# Side-chain replacements in a minibinder against a Synergistales cupin

The target is a cupin domain-containing protein from Synergistales.

Target sequence: MVGEVFSGKIEDLELYDASSLAPEVTKRIVYGPGRFWDDYTMRHFSLPPGTVIPEHVHDWPHYMISLSGTGYVTIEGKRWEMPPMGWAHVPGGLVHGYENPGPEPFVFLCIVPTEGDPHMKLKRFRLERAKNKKGQARKGQVRD

Starting binder sequence: QDIEELLDEFIYLIKELVPDKEARAALKKAIKKIIEKLNKDGVDEDEREEKFFEEIERYLNNRA

The two are predicted to dock like this:
Amino acid sequence: MVGEVFSGKIEDLELYDASSLAPEVTKRIVYGPGRFWDDYTMRHFSLPPGTVIPEHVHDWPHYMISLSGTGYVTIEGKRWEMPPMGWAHVPGGLVHGYENPGPEPFVFLCIVPTEGDPHMKLKRFRLERAKNKKGQARKGQVRD
Amino acid sequence: QDIEELLDEFIYLIKELVPDKEARAALKKAIKKIIEKLNKDGVDEDEREEKFFEEIERYLNNRA
């Protein structure tokens, strides 16, 4: 695909609705379906001061890198500090939550298998379905 | 074309994306209303399918 954009700023990327997590949280997709990486999704999150994302559990993991601010991830009841350039691994099946008690936005990258992001799971399905319908129409036209 | 055929075709996707039973029932009800209206208006299959996926998207919950 000649002519694709190969570099850019995260702030220019599309915002996805993240209100189900907490008020004023922002979500952008850096890599994922339709963006260079089909099997994994890299999300960019910004959690305003005072944000609490309640504990939850699922069977896929998170791979996290903090970019700015200082927040916390709680994993199976233990609280881990996430300063800039900090990292966290949340294995699948472990209860976890997030909070930003600090005065600055807590900004981090979060990689999950695409199955773990509902927006990107749906987008991957729609992209594949569109390709299959286009391929079927083209084959019918050519064979005739 | 048939609403029940669309729901059956994508039932596993819907269950995975909208795991809450009550939300899923509300989604199915909303989809039926939208597709019935689009069928009455004579909208083509591709547009009906697009609206089907758009309605699913409205029921997605984020996971952090």

All structures, and all judgments of whether a replacement strengthens, weakens or preserves binding, are computed rather than measured.

## The C-terminal residue and the helical face

Step 1 makes the replacement A64L, and predicted binding improves. The alanine that ends the binder's tail lies against target L21 and Y98. Leucine keeps these contacts and also reaches F45, I53 and F108 on the target's strands, while its backbone hydrogen bonding moves from target H62 and Y98 to H56. Binder N62 also gains contact with target A18. The larger side chain probably fills a hydrophobic pocket that a methyl group leaves partly empty. This variant becomes the current lead.

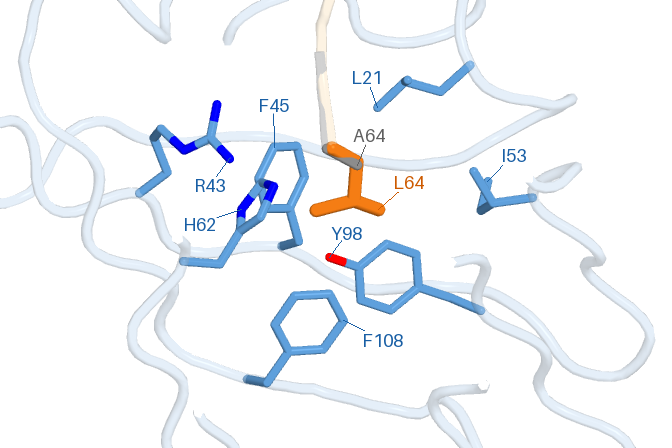
A64L among target L21, F45, I53, Y98 and F108, with the old side chain in gray, the new one in orange and target residues in blue. Throughout, dashed lines are the polar contacts of just the one model drawn; the text goes by what most predictions agree on, which may be fewer bonds.

Following F53Y in step 2, predicted binding is reduced. F53, in binder helix 3, rests against F125, R126 and R129 on a target helix. Tyrosine retains F125 and R126 but loses R129. The added hydroxyl may be difficult to accommodate where the ring meets an aromatic neighbor and arginine side chains. The current lead keeps F53.

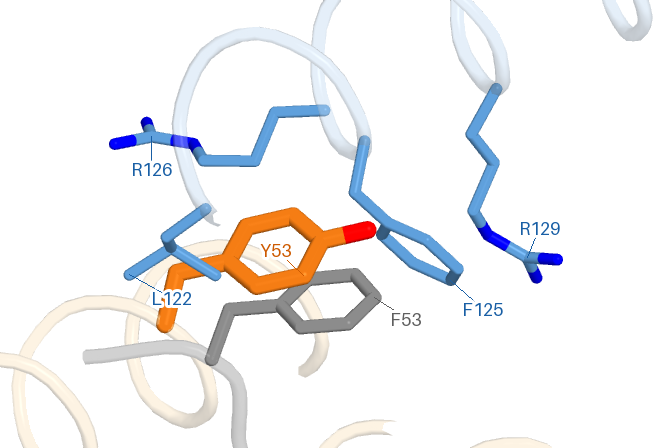
F53Y beside target L122, F125, R126 and R129.

As a result of L17V/E50Y/L64Y in step 3, much predicted affinity is lost. In the current lead, L17 of helix 1 contacts target P118, K121 and L122, E50 of helix 3 forms a salt bridge with target R126, and L64 occupies the pocket. The variant cannot be placed reliably on the target, so its contacts are unknown. Valine has less reach, Y50 lacks the negative charge and Y64 could crowd the pocket, but their effects cannot be separated. None is retained.

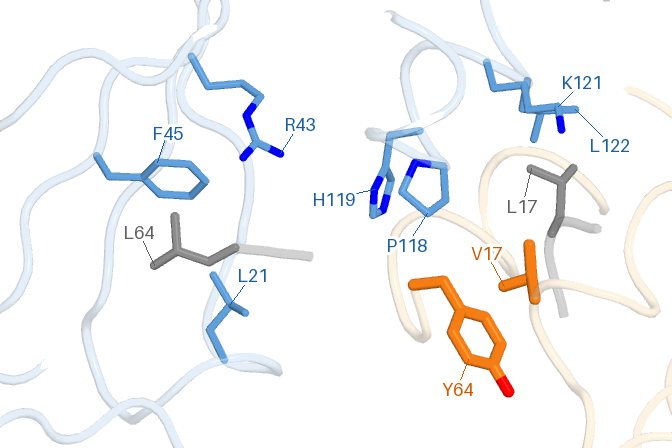
L64Y and L17V, with the variant laid onto the earlier design's pose, near target L21, F45, P118, K121 and L122.

With F53I in step 4, the binder is predicted to hold the target far less tightly. The model finds no dependable arrangement of the complex. A β-branched side chain plausibly cannot reproduce the flat surface that phenylalanine offers target F125, R126 and R129. The current lead stands.

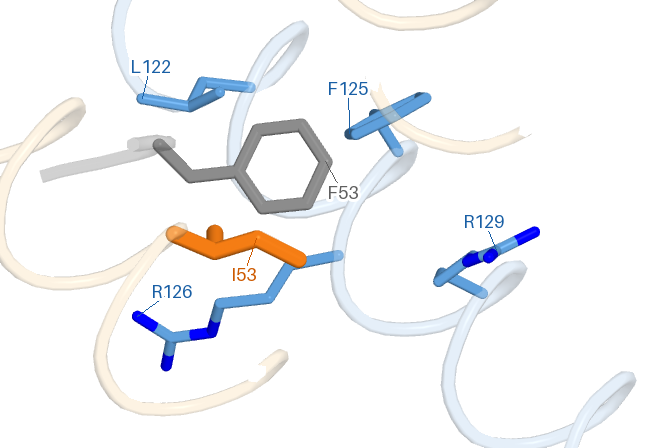
F53I shown with target L122, F125, R126 and R129.

Step 5 assesses F53E, and the variant is expected to bind much less strongly than the current lead. Again, its placement is too uncertain to yield contacts. Although glutamate might seem a natural partner for target R126 and R129, the result suggests that charge cannot substitute for the ring's packing here. The replacement is dropped.

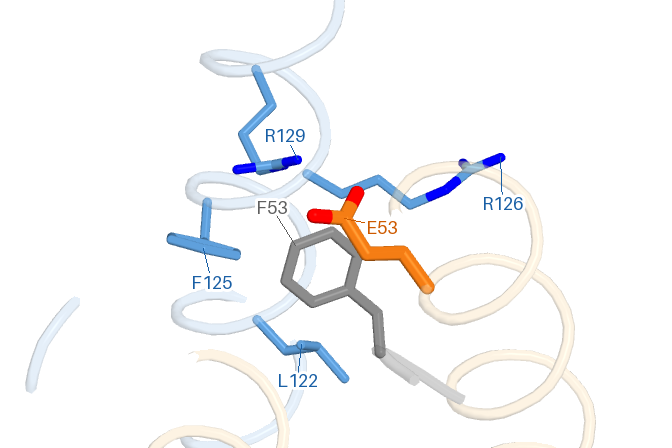
F53E shown with target L122, F125, R126 and R129.

## Charged positions in the helices and tail

For E9K/F10Y/F53Y in step 6, predicted binding suffers greatly. In binder helix 1, E9 forms a salt bridge with target R129, and F10 contacts target F125 and R129. Neither K9 nor Y10 maintains a target contact. Binder E16 also loses target K121, and binder L17 shifts from target P118 toward F125. Y53, meanwhile, contacts target L122, F125, R126 and R129. Helix 1 appears displaced, perhaps partly because lysine now sits near an arginine, although no single replacement can be blamed. The set is discarded.

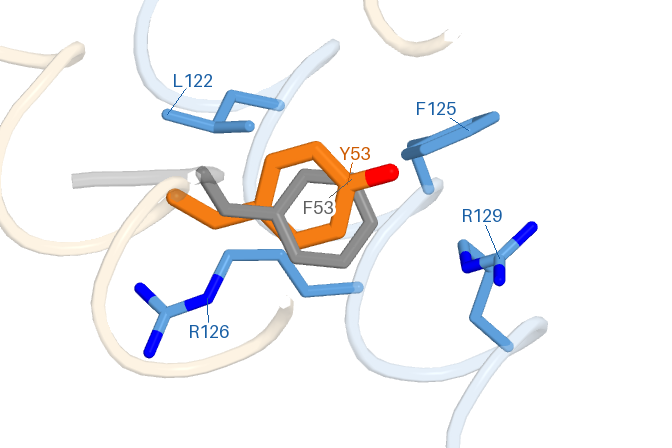
F53Y from step 6, with target L122, F125, R126 and R129.

After E50F in step 7, computed binding is essentially unaltered. The salt bridge from binder E50 to target R126 gives way to a glancing contact, and binder E57 loses its bridge to the same arginine. These ion pairs may contribute little net stability, as is common when water competes for the charges. The current lead keeps E50.

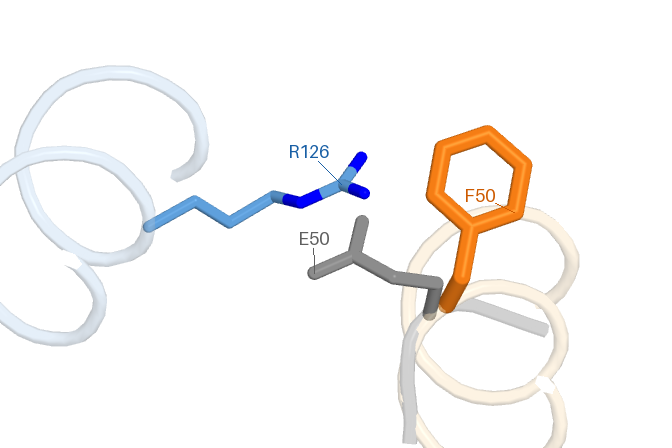
E50F next to target R126.

As a result of L17I/L60V/R63E in step 8, predicted affinity is lost. Binder I17 keeps target P118 and L122 but not K121, and V60 in the tail keeps target P118 and H119 but not L122. Binder E63 preserves the backbone hydrogen bond to target R43 and the contact with W60, while losing P118. Packing against target K121 passes from binder E16 to L13. Thinner coverage of the target helix could explain the decline, though the charge reversal may also matter. The current lead is unchanged.

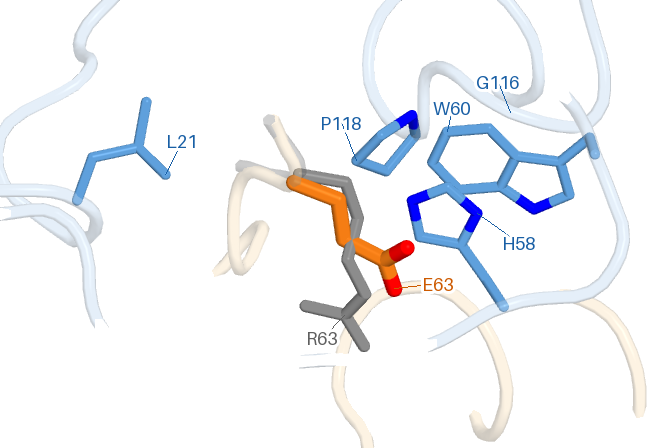
R63E near target L21, H58, W60, G116 and P118.

With E16K in step 9, the modelled binder holds the target far less tightly. Binder E16 lies along target K121 and forms a salt bridge with it, whereas K16 only grazes it. Exchanging attraction for repulsion between lysines is the likely cause, and E16 stays.

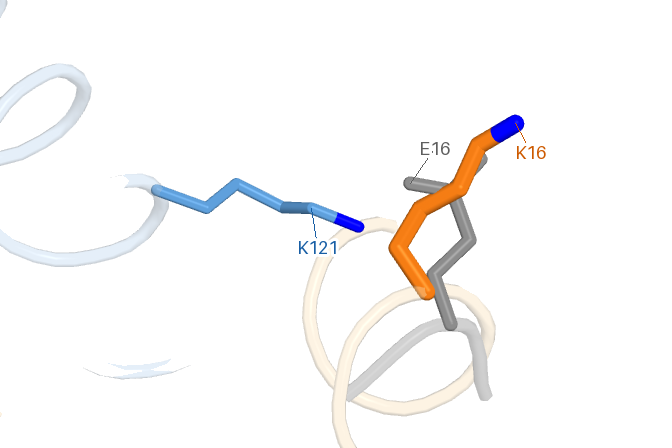
E16K next to target K121.

Step 10 assesses I31L/N62D/R63T, and the variant is predicted to bind more strongly than the current lead. In the tail, N62 hydrogen bonds to target S20, K27 and the backbone of D17. D62 keeps a backbone bond to S20 and contact with L21, gives up D17 and A18, and forms salt bridges with target K27 and R43. It also hydrogen bonds to target H119 and contacts P118, although it sits near the like-charged D117.

Binder T63 retains the interactions with target R43 and W60 and trades contact with P118 for a hydrogen bond to the G116 backbone. Binder L60 loses target L122, and position 31, in helix 2, has no lasting target contact before or after. A more negative tail plausibly suits the basic residues around it, but no replacement is tested alone. All three join A64L in the current lead.

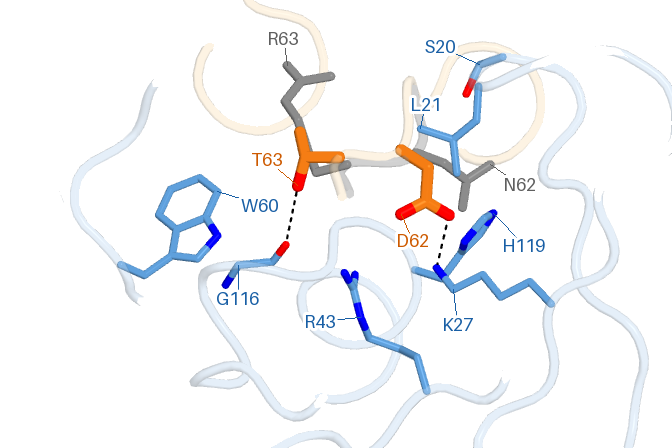
N62D and R63T among target S20, K27, R43, W60, G116 and H119.

## Packing positions along the binder helices

When F53Y returns in step 11, now alongside the altered tail, predicted binding suffers. Tyrosine again loses target R129, this time gaining L122. Binder E45 acquires a salt bridge with target K133 and binder I56 settles against target L122, while binder E57 loses target H119. The new contacts apparently do not compensate for disturbing the fit of phenylalanine, which is kept.

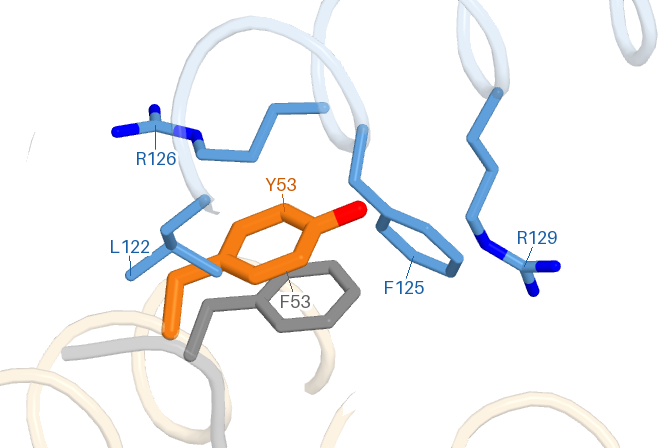
F53Y from step 11, beside target L122, F125, R126 and R129.

Following L13F in step 12, predicted binding is sharply reduced. L13, in binder helix 1, contacts target F125, and phenylalanine adds target K121. Binder I56 gains target L122, but binder F10 loses target R129 and binder E57 loses target H119. The bulkier ring may shift how the helices sit, although these modest contact changes do not fully explain so large a decline. L13 is retained.

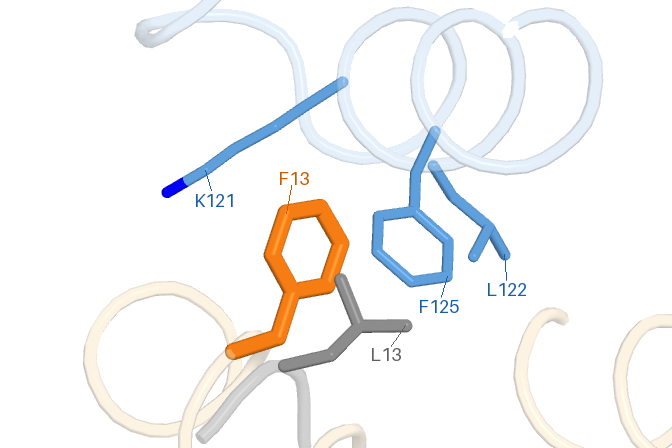
L13F beside target K121, L122 and F125.

As a result of L13F/E16D/F53Y in step 13, computed affinity falls. Binder F13 now reaches target K121 and L122 as well as F125. The shorter D16 keeps the salt bridge to target K121, with a backbone hydrogen bond in place of packing. Y53 exchanges target R129 for L122, with the same surrounding changes as in step 11. The penalty is smaller than for L13F alone, which suggests that these effects do not simply add. The variant is not adopted.

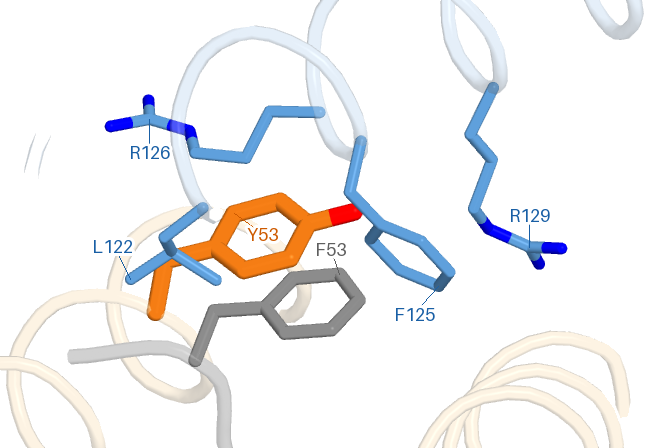
F53Y from step 13, with target L122, F125, R126 and R129.

With I34L in step 14, the binder is expected to bind about as tightly as before. Neither side chain at this helix 2 position engages the target persistently, so a neutral result is consistent with a conservative exchange. The current lead keeps I34.

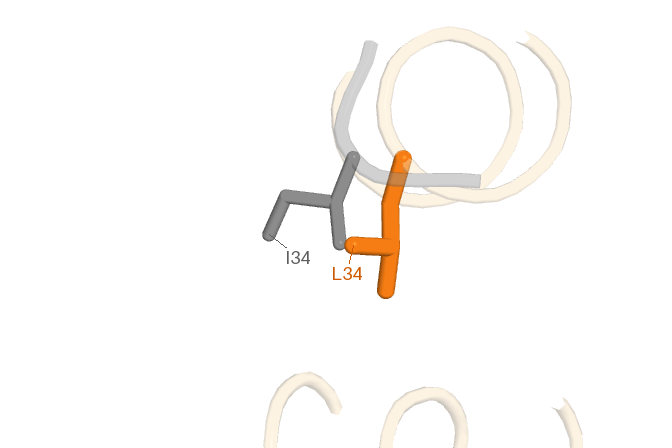
I34L, with no target residue close enough to be drawn.

Step 15 assesses L6I/F53Y/E57F, and the variant is predicted to bind less strongly than the current lead. Position 6 in helix 1 has no sustained target contact in either form, and Y53 again exchanges target R129 for L122. In helix 3, F57 keeps target H119 and L122 but cannot form glutamate's salt bridge with R126. Binder E45 and I56 gain the contacts seen in step 11, while binder D62 loses target R43 and P118, suggesting that the disturbance extends into the tail. The set is discarded.

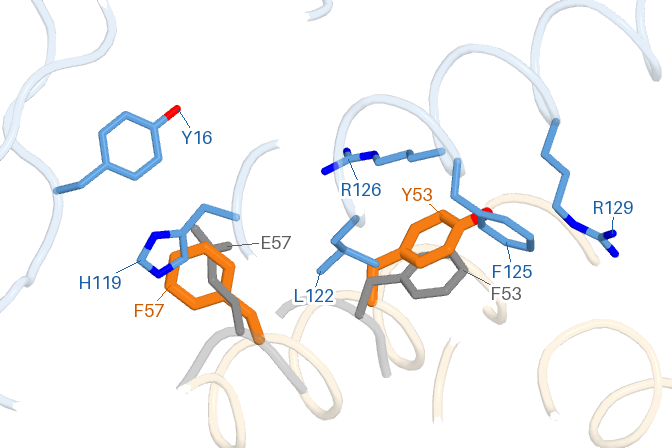
F53Y and E57F from step 15, near target Y16, H119, L122, F125, R126 and R129.

For F53Y/I56V/E57F in step 16, predicted binding suffers severely. Binder V56 rests on target L122, which isoleucine only brushes, and F57 reaches target Y16 in addition to H119 and L122. Binder L60, D62 and T63 pick up target L122, A18 and P118, respectively. However, position 53 again loses target R129, position 57 loses R126, and D62 loses R43 and P118. Extra packing seems not to offset these losses, though the contacts leave unclear why the decline exceeds that of step 15. The current lead stands.

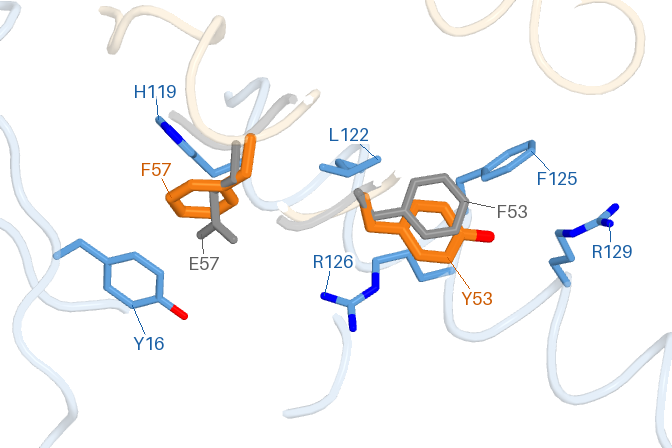
F53Y and E57F from step 16, near target Y16, H119, L122, F125, R126 and R129.

Following L13F/F53Y/E57F in step 17, computed binding is greatly reduced. F13 contacts target F125 as leucine does, but Y53 retains only target R126, and F57 lies against target Y16 and H119, losing L122 and R126. Binder I56 and L60 gain target L122, while binder E49 no longer packs against target R129 and D62 again loses target R43 and P118. Together, the larger residues may prevent a close fit to the target helix. None is carried forward.

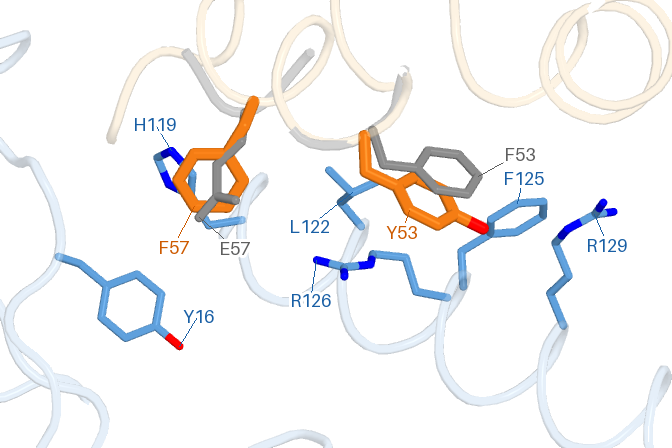
E57F and F53Y from step 17, near target Y16, H119, L122, F125, R126 and R129.

## The whole interface

The best design is the lead from step 10, which carries I31L/N62D/R63T/A64L. It is predicted to bind far better than the starting design, and its interface is modelled with confidence.

Final binder sequence: QDIEELLDEFIYLIKELVPDKEARAALKKALKKIIEKLNKDGVDEDEREEKFFEEIERYLNDTL

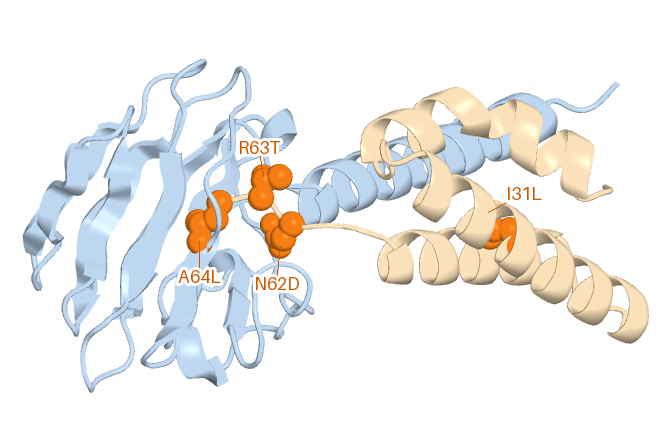
The final complex, with the target in pale blue, the binder in pale orange and the side chains of I31L/N62D/R63T/A64L as orange spheres.

The predictions favor a binder whose tail reaches the target's strands while helices 1 and 3 cover the target's helical stretch from P118 to K133. Binder position 64 is best served, among the residues tried, by leucine in the pocket formed by target L21, F45, I53, Y98 and F108. This is the only gain traced to a single replacement. Aspartate at 62, facing target K27 and R43, and threonine at 63, bonding to the target G116 backbone, are favored as part of a set that includes I31L.

On the binder helices, the predictions favor the starting residues: phenylalanine at 53 against target F125, R126 and R129, leucine at 13 against target F125, and an acidic residue at 16 opposite target K121. Hydrophobic F10, L17 and L60 and acidic E9 and E57 also support the interface, although they are varied only in combinations. Binder D46 and E49 pair with target K133 but are untested, and positions 34 and 50 tolerate the single replacements tried.

The predictions argue against tyrosine, isoleucine or glutamate at binder position 53, phenylalanine at 13 and lysine at 16. E57F appears only in disfavored variants, but always with F53Y, so its own effect is unresolved. Added bulk is favored where there appears to be room for it, as for leucine in the tail's pocket, and disfavored at 13 and 53, where the helices already meet the target.